# Designing a minibinder for a Capsicum pentatricopeptide repeat protein

The target is a mitochondrial pentatricopeptide repeat-containing protein from Capsicum baccatum, or possibly one domain of it.

Target sequence: MHRTVMNRLCKSGHTQKALSLLRLMEQENTKPDVYKYNIVIDALCKDANLHAAINLMNEMKQKGIPPDVVTYSSLIDGLCKLGQCEKVRTLFFEMVNLNIYPNVNTFNILIDGLCKEMKVQDAEEVMKHMV

Starting binder: SEQEELEEQYAQIIEIIEFDVAYHSDRVEKLVASGEDDEESEEIREELLEILEELEEHIKPVLKKVKEKGLSKRKERQLKKALKETKRLIKMLQ

Predicted starting complex, target first:
Amino acid sequence: MHRTVMNRLCKSGHTQKALSLLRLMEQENTKPDVYKYNIVIDALCKDANLHAAINLMNEMKQKGIPPDVVTYSSLIDGLCKLGQCEKVRTLFFEMVNLNIYPNVNTFNILIDGLCKEMKVQDAEEVMKHMV
Amino acid sequence: SEQEELEEQYAQIIEIIEFDVAYHSDRVEKLVASGEDDEESEEIREELLEILEELEEHIKPVLKKVKEKGLSKRKERQLKKALKETKRLIKMLQ
Repeated sequence: MHRTVMNRLCKSGHTQKALSLLRLMEQENTKPDVYKYNIVIDALCKDANLHAAINLMNEMKQKGIPPDVVTYSSLIDGLCKLGQCEKVRTLFFEMVNLNIYPNVNTFNILIDGLCKEMKVQDAEEVMKHMV
Repeated sequence: SEQEELEEQYAQIIEIIEFDVAYHSDRVEKLVASGEDDEESEEIREELLEILEELEEHIKPVLKKVKEKGLSKRKERQLKKALKETKRLIKMLQ
């Protein structure tokens, strides 16, 4: 029930209200599950608020709610869209080290992000040599 | 089976690693072939060296996990090749 409301709020651009609902659950001694955190983390990534998304993932870890493949895929997708491929590599190897394995969605996000980086750098290199 | 799932999962992990190594191999080869020694080329060299040194440190634990989990020798060979290529690229920049 809370998951559906949070998802609808995030799709409607009300990420702060979804975060407030997450906090309300914590105040009522209802421990949010990984799915509820993932909804908010994904919304923060799509709002380009990666700092808040990473802080929320760290909060999950501290509360004993381990991030999963969906958590990392959202962050990797957000980092790829902002061109921060160095941080993408860091998160990818963190996943593998923790035995959190990429699925098909994660794989496609990683490859697409790396392909975009290649195209930008290749174009810049060619332009430099043409001048 | 659990072993078959691990084989598929590590095939995907290795494919990502191989793609990343190939990308940086291309960048190193273009830098070296240009023969340029200006400030911008030196900044790119330092960036590539840092990336490749980190990549080397990340590939080693994956290779160890492939051995520990008893995965195929093909995967072990793929990772050893990626690690060897990473070390070769580092030498080219030093």

All structures and binding effects described here are computed, not measured.

## Contacts along the first and second helices

The first mutant is E15→D/I17→A. In the binder's first helix, E15 rests on the target's F107 and I17 on its F93. Predicted binding is much weaker, and the starting design remains the incumbent. No reliable complex emerges. Both replacements shorten the side chain, so either may leave an aromatic ring uncovered.

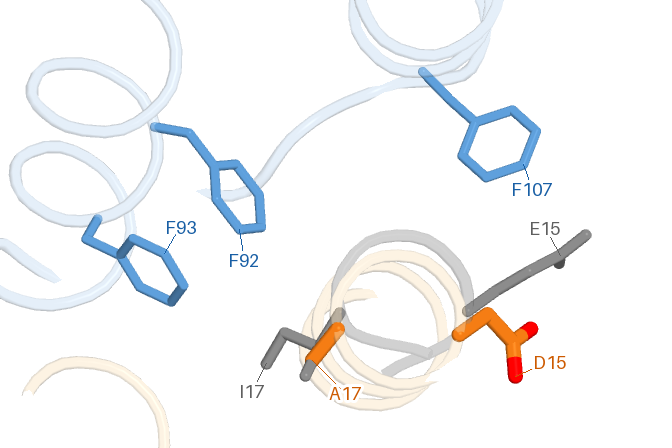
E15→D/I17→A overlaid on the earlier pose near F92, F93 and F107, with old side chains gray, new ones orange and target residues blue. In every panel, a dashed line is a polar contact in that particular model; a bond that most other predictions lack is treated as absent in the text.

Q9→F changes a first-helix glutamine that lies against the target's Y101. Predicted affinity is reduced, and the mutant is set aside. Its placement is uncertain. Phenylalanine could in principle stack on tyrosine, but may be too bulky here.

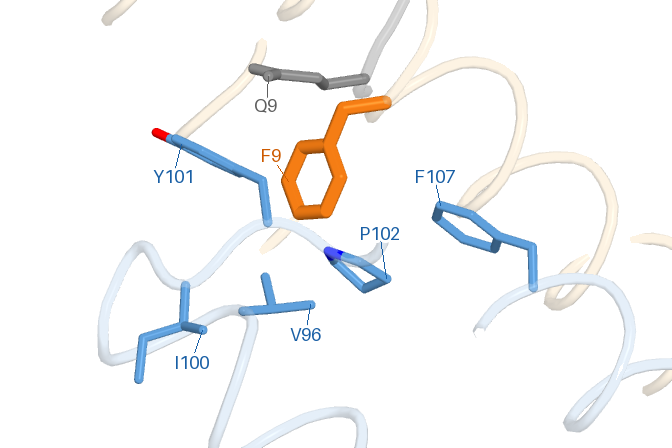
Q9→F beside the target's V96, Y101, P102 and F107.

Y23→F/L55→V alters both helices: Y23 meets the target's E117 and M118, while L55, in the second helix, touches its F93. Modelled binding deteriorates, so the incumbent stays. Without a dependable pose, the loss of a hydroxyl cannot be separated from the shortening of the leucine.

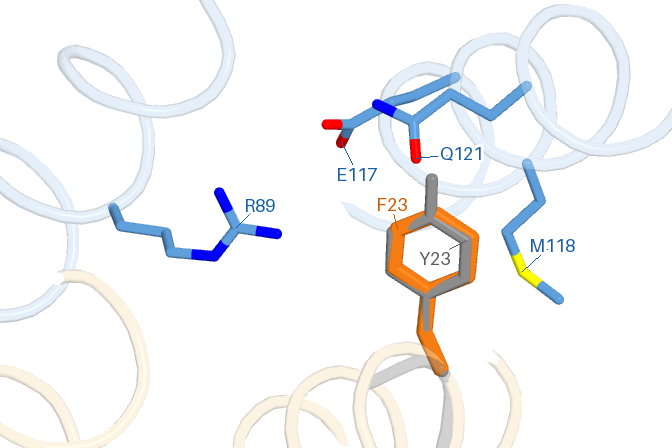
Y23→F overlaid on the earlier pose near the target's R89, E117 and M118.

In Y10→E/K69→I, the first-helix tyrosine packs on the target's Y101, and the second-helix lysine only grazes its N99 and Y101. The complex is predicted to form less readily, and neither replacement is kept. The docking is unresolved, though exchanging a ring for a carboxylate plausibly sacrifices packing.

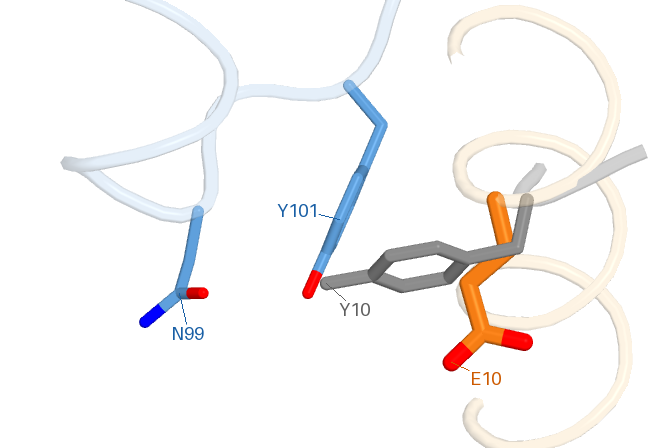
Y10→E overlaid on the earlier pose near the target's N99 and Y101.

I16→T/E54→Q replaces an isoleucine nestled among the target's F92, F107 and L110, and a second-helix glutamate near its like-charged E86. The mutant is expected to associate far less readily than the incumbent and is dropped. No trustworthy pose results. Small, polar threonine probably suits this hydrophobic patch poorly, though it is not tested alone.

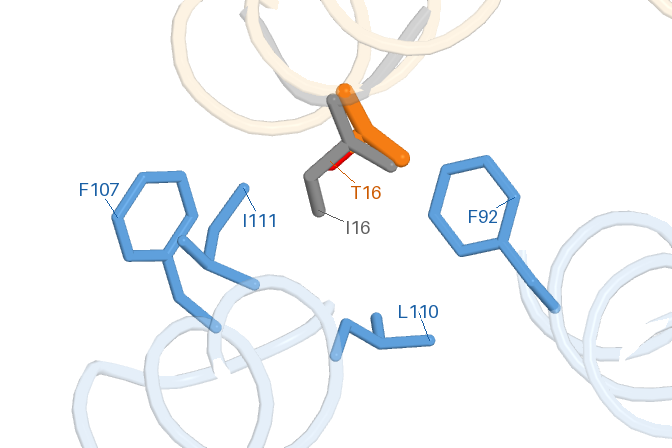
I16→T overlaid on the earlier pose among the target's F92, F107, L110 and I111.

I13→A/H24→E removes an isoleucine that contacts the target's F92, V96, Y101 and P102, and a histidine hydrogen-bonded to its R89. Computed binding is much weaker, and the incumbent stands. The model cannot place the mutant securely. Alanine may leave a cavity, and glutamate may be repelled by the target's nearby E117.

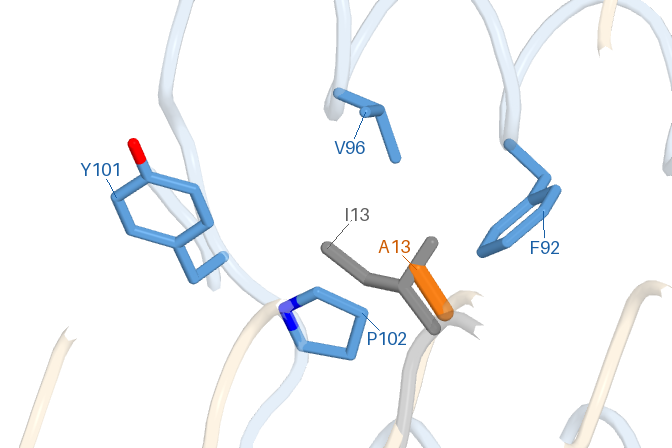
I13→A overlaid on the earlier pose near the target's F92, V96, Y101 and P102.

## The Y101 loop, F93 and the flanking charges

Q9→N/K30→R changes the glutamine on the target's Y101 and a first-helix lysine salt-bridged to its D122. Predicted affinity improves, and this mutant becomes the incumbent. N9 and R30 keep the same partners, so the contacts do not explain the gain. Arginine can engage a carboxylate through paired hydrogen bonds, but either replacement could be responsible.

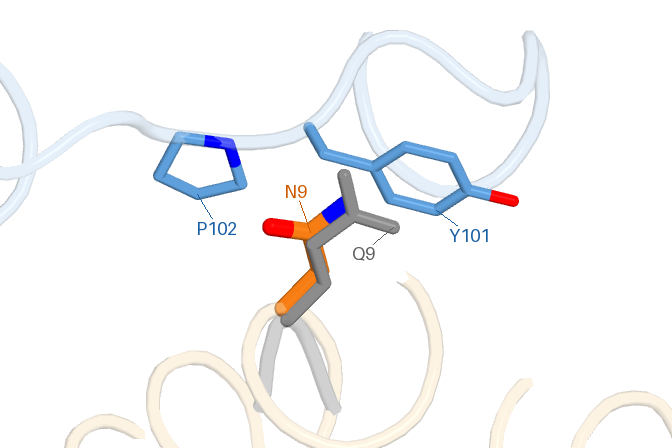
Q9→N beside the target's Y101 and P102.

E54→K/K69→R involves two peripheral binder residues: E54 now has no steady partner, and K69 brushes the target's N99 and Y101. Modelled binding deteriorates sharply, and the mutant is discarded. No clear pose emerges, and such slight original contacts leave the loss unexplained.

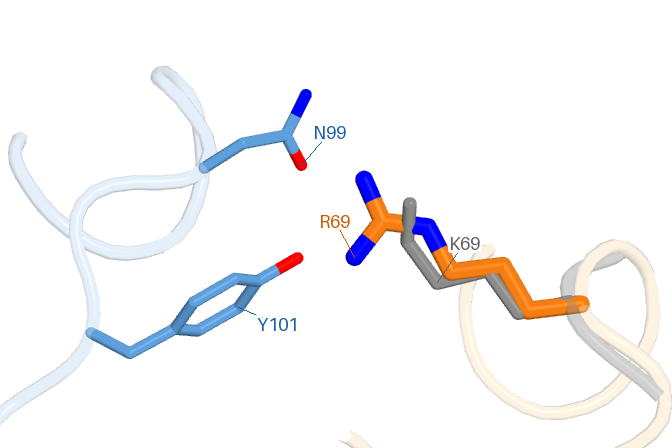
K69→R overlaid on the earlier pose near the target's N99 and Y101.

I13→M/L55→S revisits the isoleucine on the target's F92, V96, Y101 and P102, and the leucine on its F93. The complex is predicted to form less readily, so the incumbent stays. M13 loses F92, while S55 leaves F93 to hydrogen-bond with the target's R89. The binder's I17 shifts from F93 to F92, and its Y23 loses the target's E117. Although I16 gains the target's P102 and F19 its M130, these additions seem not to repay the lost packing, notably on F93.

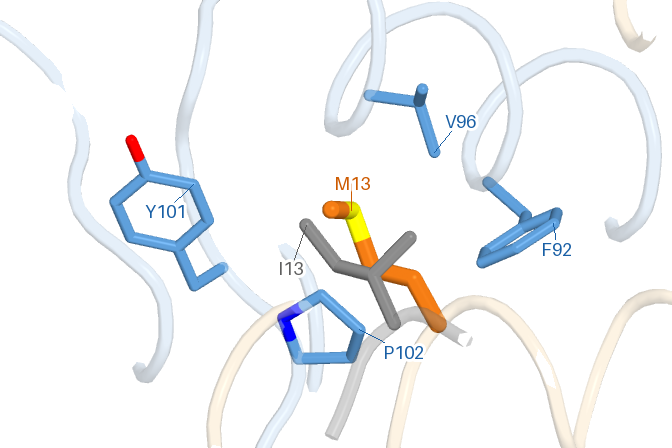
I13→M among the target's F92, V96, Y101 and P102.

Y10→Q changes only the tyrosine lying on the target's Y101. This mutant is expected to associate far less readily and is rejected. Its pose is uncertain, but the single replacement shows that position 10 matters, probably because an amide cannot reproduce the ring's broad contact.

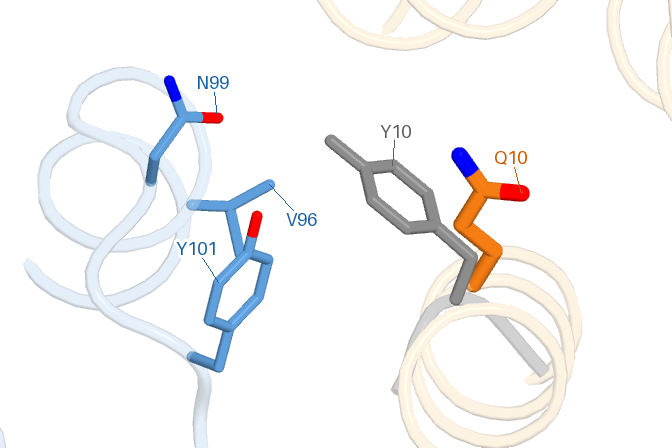
Y10→Q near the target's V96, N99 and Y101.

H58→D/K69→F replaces a second-helix histidine resting on the target's F93 and the lysine skirting its N99 and Y101. Predicted binding is much weaker, and neither change is retained. The complex is poorly defined. A short, charged aspartate is likely a poor cover for phenylalanine, though F69 may also contribute.

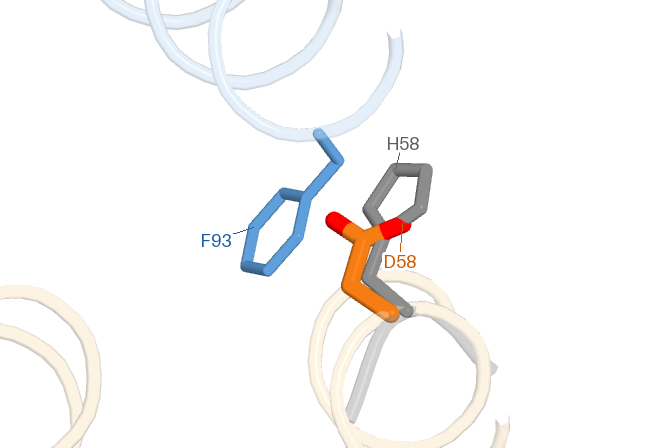
H58→D overlaid on the earlier pose beside the target's F93.

N9→E/Y10→F alters neighbouring residues that both touch the target's Y101. Computed affinity is greatly reduced, leaving the incumbent in place. No convincing arrangement is found. Keeping a ring at position 10 is not enough in this pair; the missing hydroxyl or the new charge could be the cause.

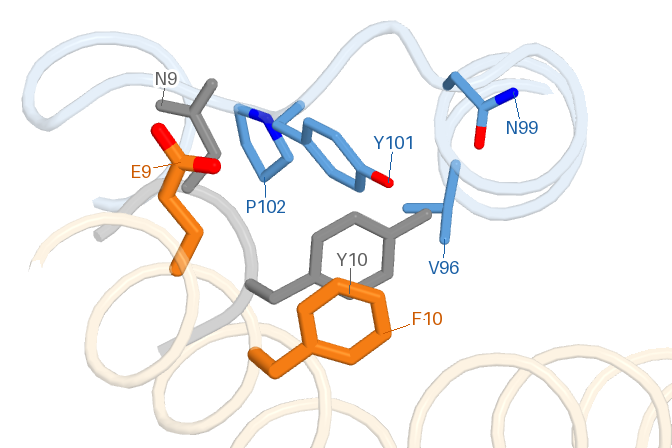
N9→E/Y10→F near the target's V96, N99, Y101 and P102.

## The surface from F107 to M130

In F19→Y/K69→R, the first-helix phenylalanine sits among the target's I111, L114, C115 and M118, while the lysine lightly touches its Y101 loop. Modelled binding deteriorates steeply, and the mutant is dropped. It has no settled pose. Burying a hydroxyl in a nonpolar pocket may be costly, but R69 also appeared in an earlier large loss, so the cause is ambiguous.

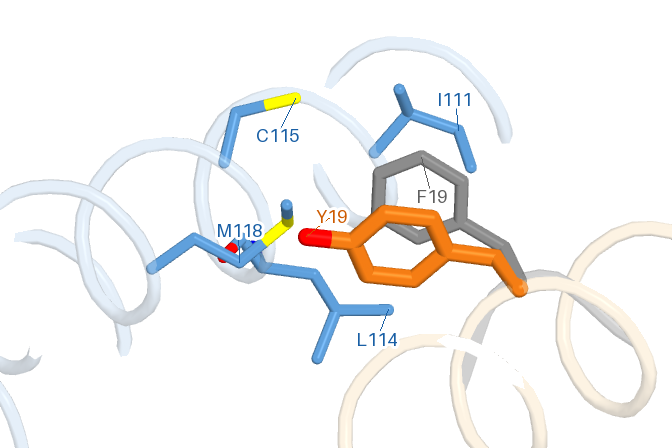
F19→Y overlaid on the earlier pose among the target's I111, L114, C115 and M118.

Q12→V/D26→R changes two first-helix residues: a glutamine on the target's F107 and an aspartate close to its D122. The complex is predicted to form more readily, giving a new incumbent. V12 packs on both P102 and F107, and R26 lightly touches the target's D122, E125 and V126. The binder's I16 also gains P102, while Y23 loses a hydrogen bond to the target's E117 backbone. Added nonpolar packing and relief of charge repulsion are both plausible causes.

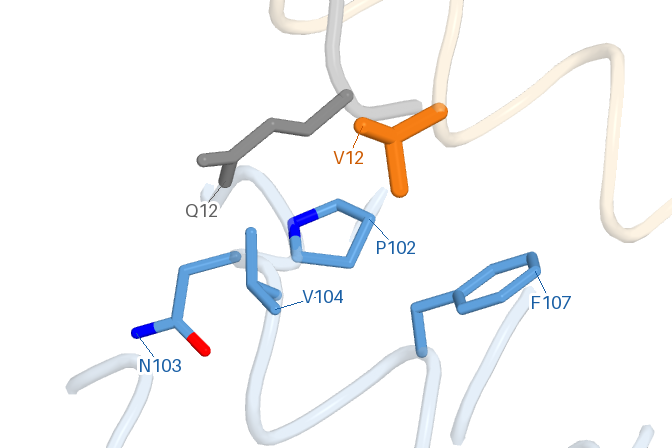
Q12→V near the target's P102, N103, V104 and F107.

Y23→V replaces a tyrosine that now packs only on the target's M118. The mutant is expected to associate more readily and takes over as incumbent. Valine keeps M118, while the binder's D20, H24 and E54 gain contacts with the target's L114, E117 and R89, respectively. A smaller side chain may let the helices settle closer, an opportunity that the earlier phenylalanine would not have offered.

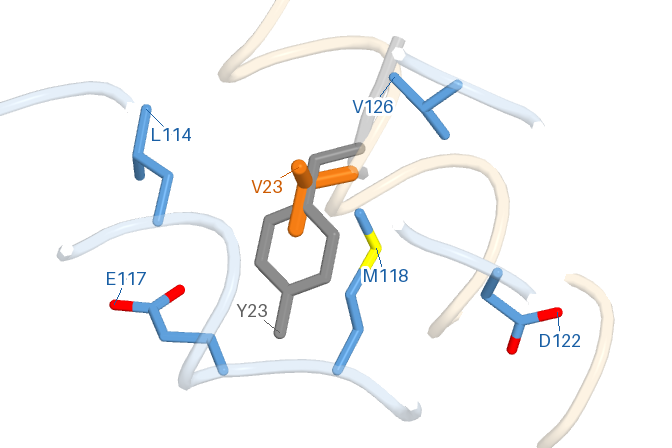
Y23→V near the target's L114, E117, M118, D122 and V126.

H24→L/H58→Q replaces one histidine hydrogen-bonded to the target's E117 and another lying on its F93. Predicted binding is stronger, and both replacements are carried forward. L24 only skims R89 and E117, and Q58 still covers F93, perhaps because it is longer than the earlier aspartate and uncharged. The binder's D20 gains packing on R89, while E54 loses the target's R89 and T90. The histidine's hydrogen bond appears dispensable, but the contacts give no clear reason for the gain.

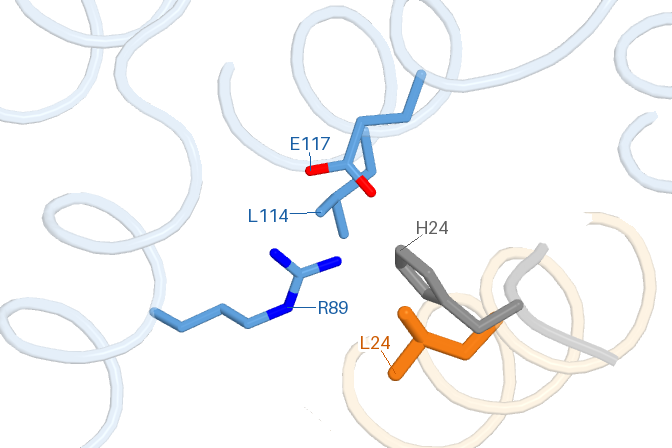
H24→L near the target's R89, L114 and E117.

F19→W enlarges a ring now surrounded by the target's I111, L114, C115, V126, M127 and M130. Computed affinity is greatly reduced, and the incumbent is retained. Tryptophan reaches F107 but loses L114. Together with the tyrosine mutant, this suggests a pocket that poorly tolerates extra bulk or polarity.

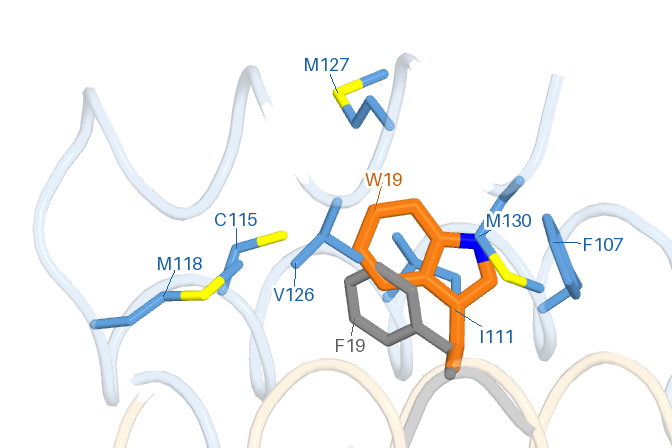
F19→W among the target's F107, I111, C115, V126, M127 and M130.

## The interface as a whole

The best design carries Q9→N/Q12→V/Y23→V/H24→L/D26→R/K30→R/H58→Q. It is predicted to bind far better than the starting design, with a confidently modelled interface.

Final binder: SEQEELEENYAVIIEIIEFDVAVLSRRVERLVASGEDDEESEEIREELLEILEELEEQIKPVLKKVKEKGLSKRKERQLKKALKETKRLIKMLQ

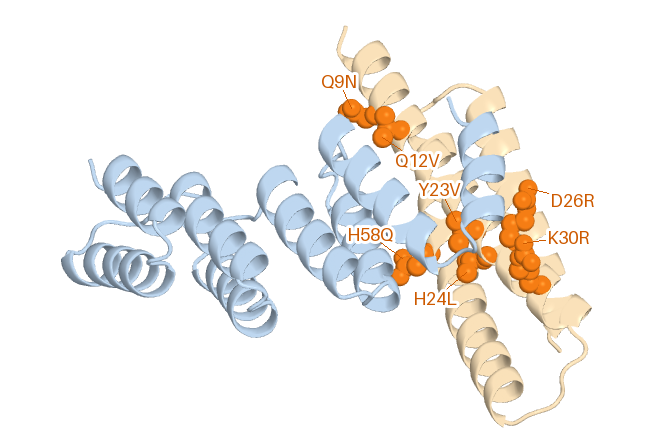
The final complex, with the target pale blue, the binder pale orange and side chains that differ from the start as orange spheres.

The predictions favor a hydrophobic face on the binder's first helix. V12, I13, I16 and I17 cover the target's F92, F93, V96, P102 and F107, while L55, Q58 and V62 meet F93 from the second helix. Single replacements give the firmest guidance: tyrosine over glutamine at 10, phenylalanine over tryptophan at 19, valine over tyrosine at 23, and a polar amide over phenylalanine at 9.

Around this core, the models favor complementary charges, with the binder's D20 paired to the target's R89, and its R26, R27 and R30 to the target's E125, E117 and D122. On the less certain evidence of paired replacements, they disfavor small or polar residues at 13, 16, 17 and 55, and acidic residues at 9, 10, 24 and 58.